Nanobody design against a STAS domain-containing protein

Target, a STAS domain-containing protein: MTAAVVLAPVLDLRAAEPLKGELLAARGQALTLDGSAVERLGGLCLQLLLSAIRTWRADGQVLTFVNASEALTTQWSAFGASPSDLSAQDAPQ

Starting nanobody, numbered sequentially along its chain: QVQLVESGGGLVQVGGSLRLSCVVSGSIGSRNIYGWYRQAPGKRREMVADINYNGNTNYAGSVKGRFTISRDNAKKTSYLQMNNVKPEDTGVYYCRLLSGFDYWGQGTQVTVSS

Modelled complex:
């Protein structure tokens, strides 16, 4: 069963603890992340998302990022993070 | 448990219209995404449209301007209005819901005939 996390519009400092909770609850499963609503990305939430990408890879589980908003993509790149992190891995068939 | 049930598929003539519905049963969160995907025989399942909880929509280029996705939160229902259908729109249409989990419906057949 694939877990899903739909990102909040404002991923600032206040969003970090709820986001961490959602990611921890999804761990151990394949995960779909939806970024369609994201308007702002803060550094702490960026670190949580990068950590999740690394954690799923280390767990041997698929993490698929879908519908990254223009704001998310732009701010991700502005922090110097790789735009390839927001590309979908293998989608389930 | 959450279940998705598609309806409204069937036979439609080229240039005609058809409306698909996806009804969700069970408890779902407020931050969710409805999507519609389709698959022709021997082809990969492809995205058709999705709509997030803020009403933001995305469409595949092949359907933009012809198809419209909408949602009714009170009824936990997603709709796909298919106008000016073409033979290449033939396939099985699947409802998708992202809400804690990545849920899929069983599919409904749409066949576009001349």
């Amino acid at each position: 069963m694939t877990a899903a996390v739909v990102l909040a519009p404002v991923l600032d400092l206040r969003a970090a603890e709820p986001l961490k909770g959602e990611l921890l609850a999804a761990r151990g499963q394949a995960l779909t992340l939806d970024g369609s609503a994201v308007e702002r990305l803060g550094g702490l939430c960026l670190q949580l998302l990068l950590s999740a990408i690394r954690t799923w890879r280390a767990d041997g589980q698929v993490l698929t990022f879908v519908n990254a908003s223009e704001a998310l993509t732009t701010q991700w790149s502005a922090f110097g993070a790789s735009p390839s992190d927001l590309s979908a891995q293998d989608a389930p068939q | 448990q959450v279940q998705l049930v598609e309806s409204g598929g069937g036979l439609v003539q080229v240039g005609g219209s058809l409306r698909l519905s996806c009804v969700v049963s069970g408890s779902i969160g407020s931050r969710n995404i409805y999507g519609w995907y389709r698959q022709a025989p021997g082809k990969r399942r492809e995205m058709v449209a999705d709509i997030n909880y803020n009403g933001n929509t995305n469409y595949a280029g092949s359907v933009k301007g012809r198809f419209t996705i909408s949602r009714d939160n009170a009824k936990k229902t997603s709709y796909l209005q298919m106008n000016n259908v073409k033979p290449e729109d033939t396939g099985v249409y699947y409802c998708r819901l992202l809400s804690g989990f990545d849920y899929w419906g069983q599919g409904t057949q749409v066949t576009v005939s001349s």

Every structure and binding outcome described here was computed, not measured.

Trial 1. R31K+Y103I was predicted to bind much more weakly than the starting design, and the variant could not be placed reliably on the target. In CDR1, Arg31 had formed a salt bridge with target Glu22, hydrogen-bonded to the Val6 backbone and rested against Val6 and Ala8. Lysine keeps the charge but lacks the flat guanidinium group that can serve several partners at once. That seemed the likelier cause, since CDR3 Tyr103 had only grazed target Met1.

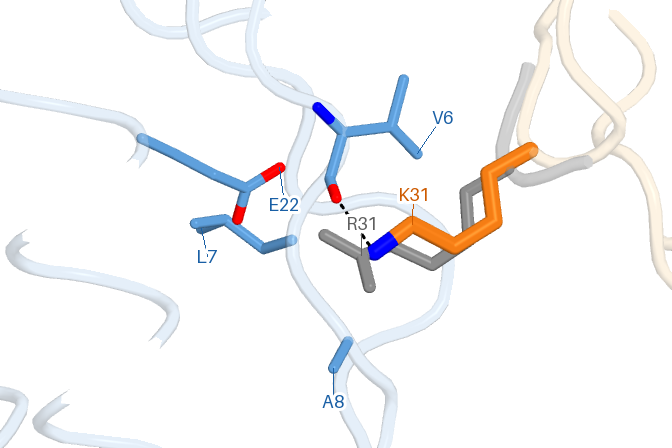
R31K beside target Val6, Ala8 and Glu22, with the old side chain gray, the new one orange and target residues blue. In every panel, a dashed line is a polar contact in that particular model; some don't hold up in repeat predictions, and the text doesn't count them.

Trial 2. For N52D+Y53N, the predicted effect was strongly negative, with no trustworthy binding arrangement. In CDR2, Asn52 had hydrogen-bonded to target Ser36, while Tyr53 lay against Val6 and Ala37 and bonded to the Leu7 backbone. Aspartate gives up asparagine's hydrogen-bond donor, and asparagine lacks tyrosine's ring and reach, so either change could have been responsible.

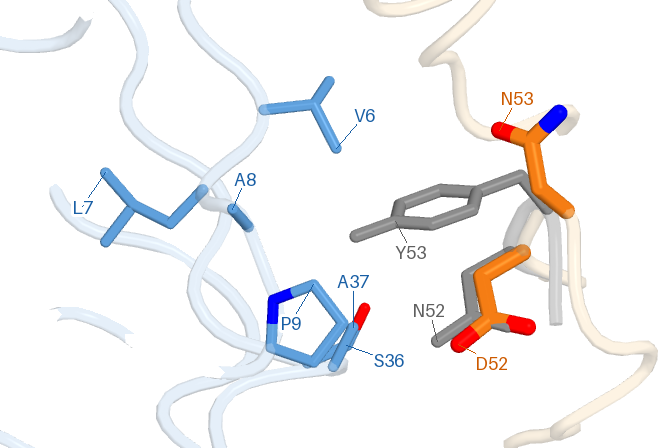
N52D+Y53N laid onto the earlier design's pose, near target Val6, Leu7, Ser36 and Ala37.

Trial 3. N52H+R96T was expected to reduce affinity sharply, and the complex became uncertain. CDR3 Arg96 had only brushed target Thr32, so suspicion fell on position 52, where a bulkier histidine may not reproduce the hydrogen bond to target Ser36.

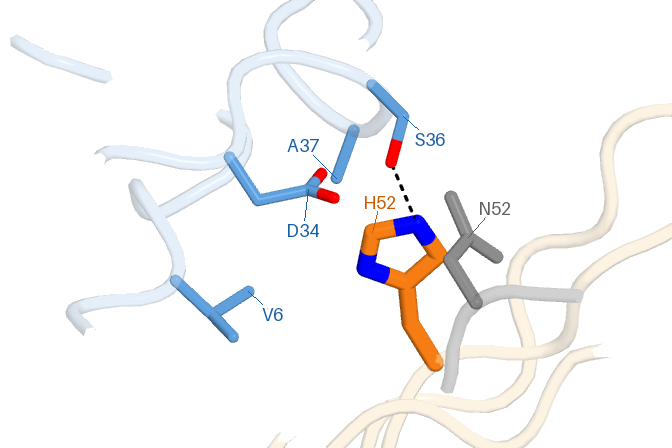
N52H near target Asp34, Ser36 and Ala37.

Trial 4. N58K+D102E was predicted to bind more tightly and became the running best. CDR3 Glu102, like the shorter aspartate, lay against target Thr2, bonded to it backbone to backbone and hydrogen-bonded to Thr32. CDR2 Lys58 skimmed target Asn67, as asparagine had. The one new contact, between binder Phe101 and target Ala3, suggested a snugger CDR3, but neither change could be credited alone.

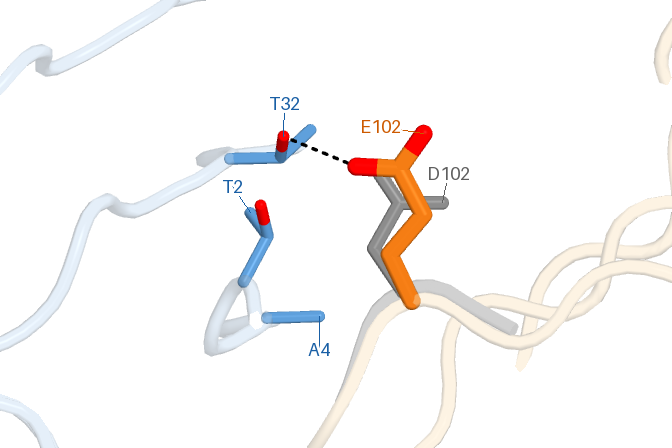
D102E with target Thr2, Ala4 and Thr32.

Trial 5. R31Q+S99N was predicted to bind far more weakly than the running best, leaving no dependable model of the complex. Glutamine can donate hydrogen bonds, but it is neutral and cannot replace the salt bridge to target Glu22. CDR3 Ser99 had made only slight contact with target Ala4, although enlarging it may also have mattered.

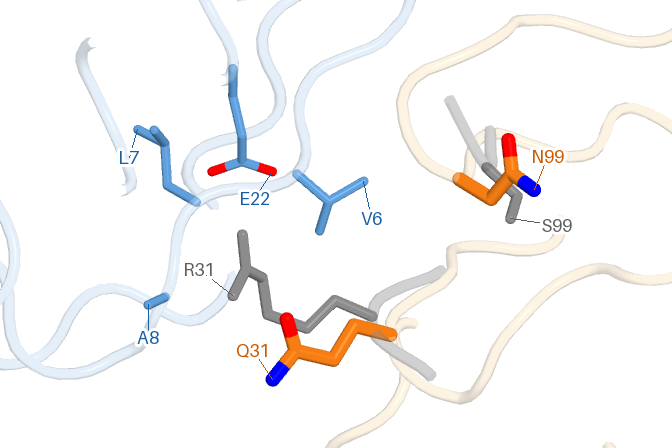
R31Q+S99N laid onto the earlier design's pose, near target Val6, Ala8 and Glu22.

Trial 6. N52S+N54D was expected to reduce affinity greatly, and its position on the target was unresolved. Asn52 had both touched and hydrogen-bonded to target Ser36, which serine may be too short to reach. The other change added a negative charge to CDR2 where Asn54 had grazed the nonpolar target residues Pro9 and Ala37.

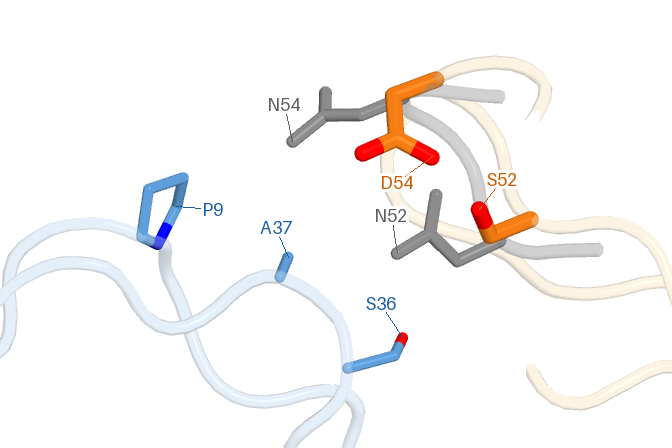
N52S+N54D near target Pro9, Ser36 and Ala37.

Trial 7. The predicted effect of I33F+Y53H was strongly negative. In CDR1, Phe33 kept isoleucine's contact with target Asp34 but traded Val6 for Asn67. His53 only skimmed Val6, Pro9 and Ala37, which tyrosine had covered, and lost the bond to the Leu7 backbone. Binder Leu98 gained contact with Asp34, but hydrogen bonds from binder Asp50 to Asn67 and Glu102 to Thr32 disappeared. The smaller ring at 53 probably left a gap, while the bulk at 33 may have disturbed its neighbors.

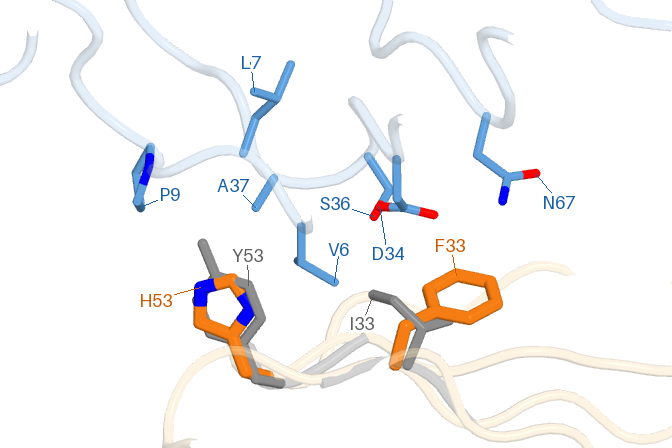
I33F+Y53H among target Val6, Leu7, Pro9, Asp34, Ala37 and Asn67.

Trial 8. With R31L+Y53V, binding was predicted to be much weaker, and no credible complex emerged. Both new side chains are hydrophobic, but neither can hydrogen-bond to the target backbone at Val6 or Leu7, and leucine cannot pair with Glu22. Nonpolar surface alone appeared insufficient for this patch.

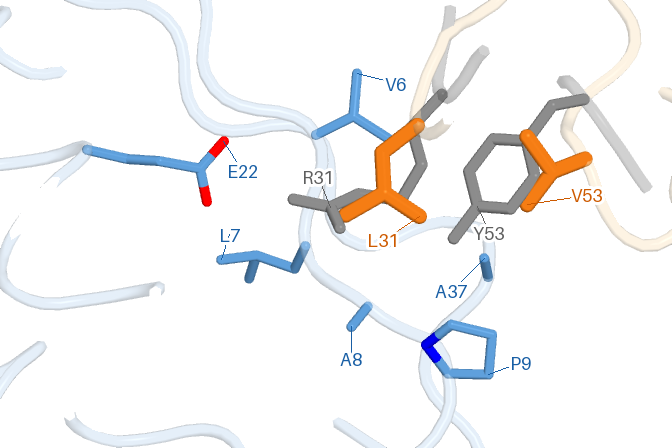
R31L+Y53V near target Val6, Leu7, Glu22 and Ala37.

Trial 9. I33L+F101Y was expected to enhance affinity, and both changes entered the running best. In CDR3, Tyr101 kept phenylalanine's contacts with target Met1 and Ala3, its added hydroxyl making no new bond to the target. Leu33 sat more loosely than isoleucine, just brushing target Val6, Asp34, Ser36 and Asn67. These contacts did not explain the gain.

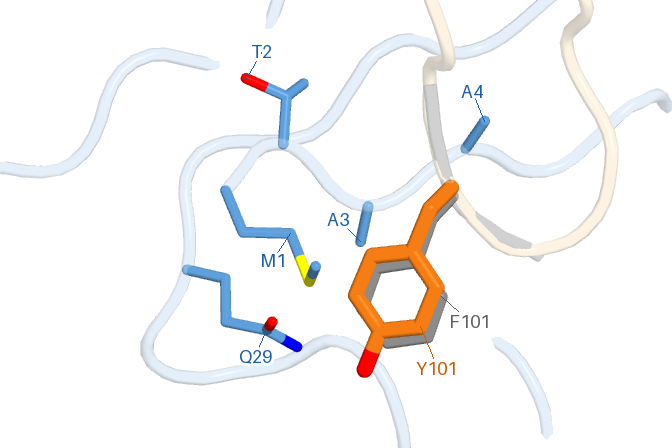
F101Y with target Met1, Ala3 and Gln29.

Trial 10. R31K+N52T was predicted to bind far more weakly, with no reliable placement on the target. Lysine again had to replace arginine at target Glu22 and Val6, while the short, branched threonine took over from asparagine at target Ser36. Either substitution could have removed an anchor.

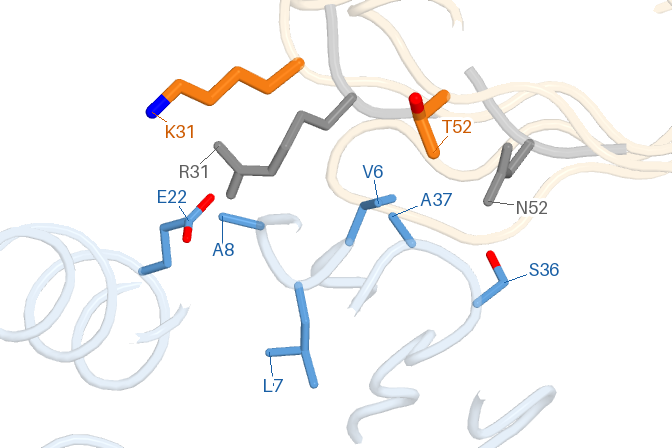
R31K+N52T near target Val6, Glu22 and Ser36.

Trial 11. For R31Y+N32I, a large reduction in affinity was expected, and the binding arrangement was uncertain. Tyrosine offers a flat surface for target Val6 and Ala8 but no charge for Glu22. Binder Asn32 had hardly touched Val6, though a branched hydrophobic replacement might have reshaped CDR1.

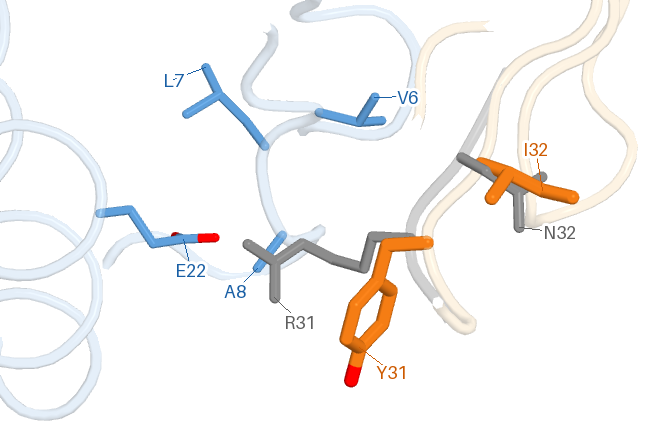
R31Y+N32I laid onto the earlier design's pose, near target Val6, Ala8 and Glu22.

Trial 12. R31P+G100K had a strongly negative predicted effect and yielded no convincing complex. Proline removes arginine's polar contacts and constrains the loop. CDR3 Gly100 had bonded backbone to backbone with Ala4 in a target strand. Lysine could make that bond in principle, but the close approach may require glycine's small size or flexibility.

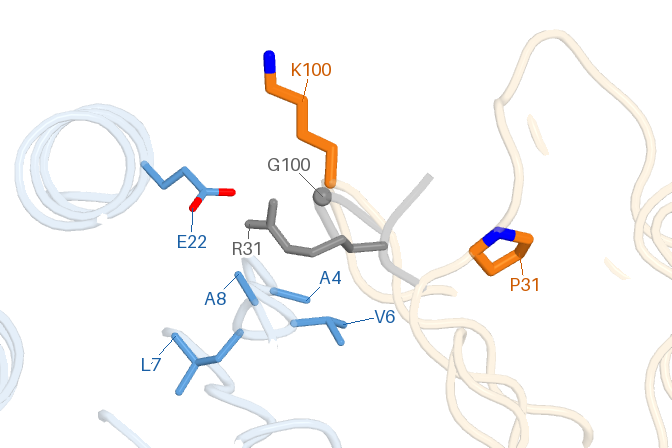
R31P+G100K laid onto the earlier design's pose, near target Ala4, Val6 and Glu22.

Trial 13. G29R+Y34L was predicted to bind more tightly and was carried forward as the running best. Neither CDR1 position touched the target consistently, before or after. However, binder Leu33 settled against target Asp34, and Lys58 gained a hydrogen bond to the target's Ala68 backbone. The benefit was probably indirect, perhaps through a shift in how the loops sat.

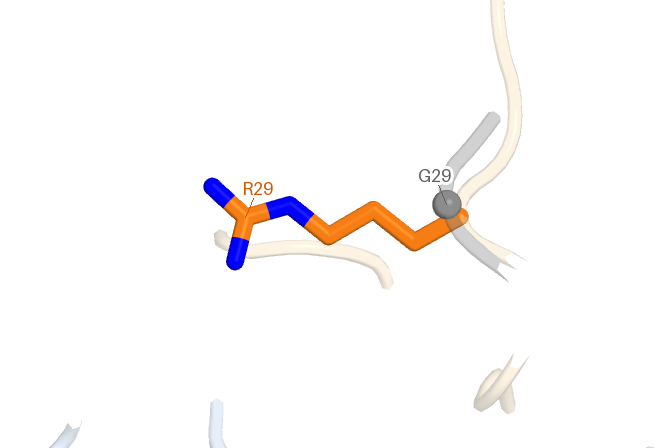
G29R, with no target residue close enough to be drawn.

Trial 14. L33F+Y101M was expected to reduce affinity greatly. Met101 kept the contacts with target Met1 and Ala3 and added Thr2. Phe33 stayed against target Asp34 and again reached Asn67. Binder Asp50 lost its hydrogen bond to Asn67, and Lys58 switched its bond from the Ala68 backbone to Asn67. Asp50 had lost the same bond in trial 7, suggesting that phenylalanine crowded this site, although losing the ring at 101 may have contributed.

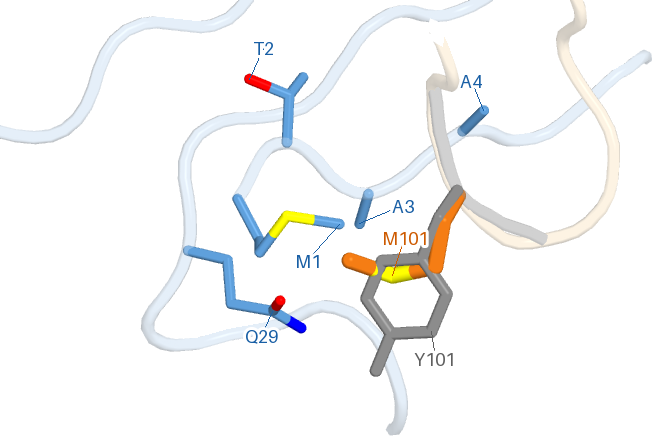
Y101M with target Met1, Thr2 and Ala3.

Trial 15. Much weaker binding was predicted for R31L+L98Q, which could not be positioned with confidence. Leucine again removed the charge and hydrogen-bond donors that Arg31 presented to target Glu22 and Val6. In CDR3, polar glutamine replaced a leucine that had rested on the methyl group of target Ala4, plausibly adding to the loss.

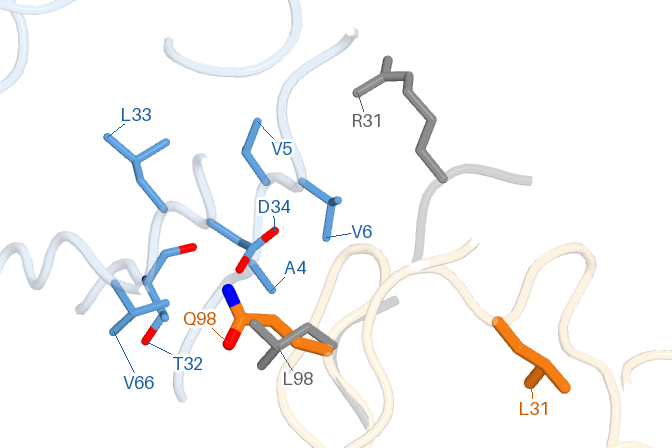
R31L+L98Q laid onto the earlier design's pose, near target Ala4, Val6, Thr32 and Asp34.

Trial 16. D50Y+K58S was predicted to bind more weakly. In CDR2, Tyr50 lay against target Ser36 and Asn67 but lacked aspartate's hydrogen bond to Asn67. The short Ser58 lost both of lysine's contacts, with Asn67 and the Ala68 backbone. Binder Leu98 gained contact with target Asp34, but the added packing apparently did not make up for two hydrogen bonds.

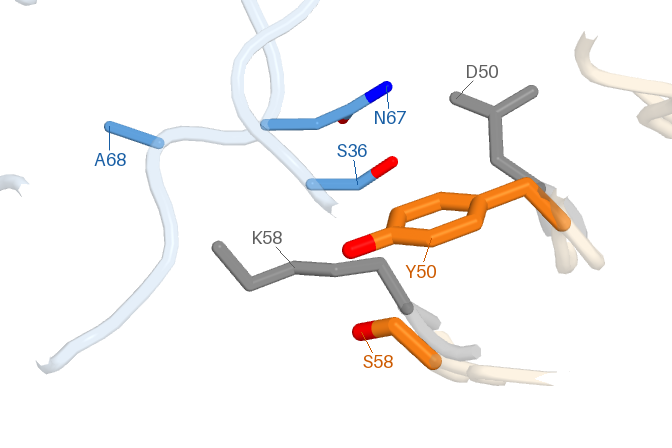
D50Y+K58S with target Ser36, Asn67 and Ala68.

The best design overall came from trial 13 and carried G29R+I33L+Y34L+N58K+F101Y+D102E. It was predicted to bind much more tightly than the starting design, with a confidently modelled interface.

Final nanobody: QVQLVESGGGLVQVGGSLRLSCVVSGSIRSRNLLGWYRQAPGKRREMVADINYNGNTKYAGSVKGRFTISRDNAKKTSYLQMNNVKPEDTGVYYCRLLSGYEYWGQGTQVTVSS

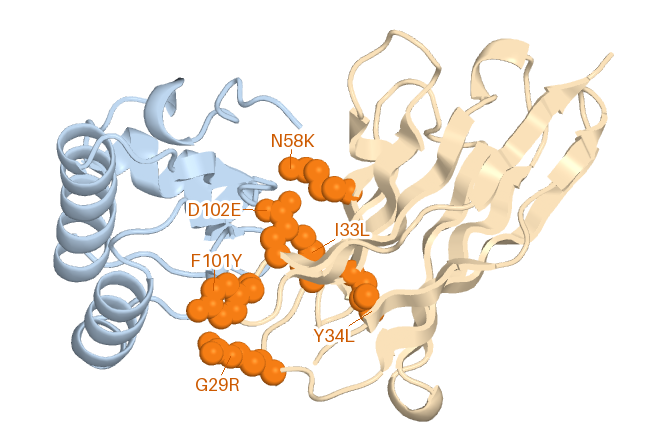
The whole final complex, with the target pale blue, the binder pale orange and side chains that differ from the start as orange spheres.

The predictions favored keeping three binder residues: Arg31 for target Glu22 and the Val6 backbone, Asn52 for Ser36, and Tyr53 to cover Val6 and Ala37 while bonding to the Leu7 backbone. Every variant that replaced one was predicted to bind much more weakly, even with similar chemistry, although changes always came in pairs and none was isolated.

Along the target's N-terminal segment, the predictions favored a CDR3 with hydrophobic Leu98 against Ala4, Gly100 and Glu102 making backbone bonds to Ala4 and Thr2, and an aromatic ring at 101 against Met1 and Ala3. The acidic residue at 102 also bonded to target Thr32. At the target's Asn67 and Ala68 loop, they favored hydrogen-bonding partners, a compact Asp50 and a long Lys58, with a medium-sized aliphatic residue at 33 against target Asp34. They argued against phenylalanine at 33 and against trading hydrogen bonds for bulk. The predicted gains came from modest substitutions and from positions outside the direct contacts, with Arg31, Asn52 and Tyr53 left intact.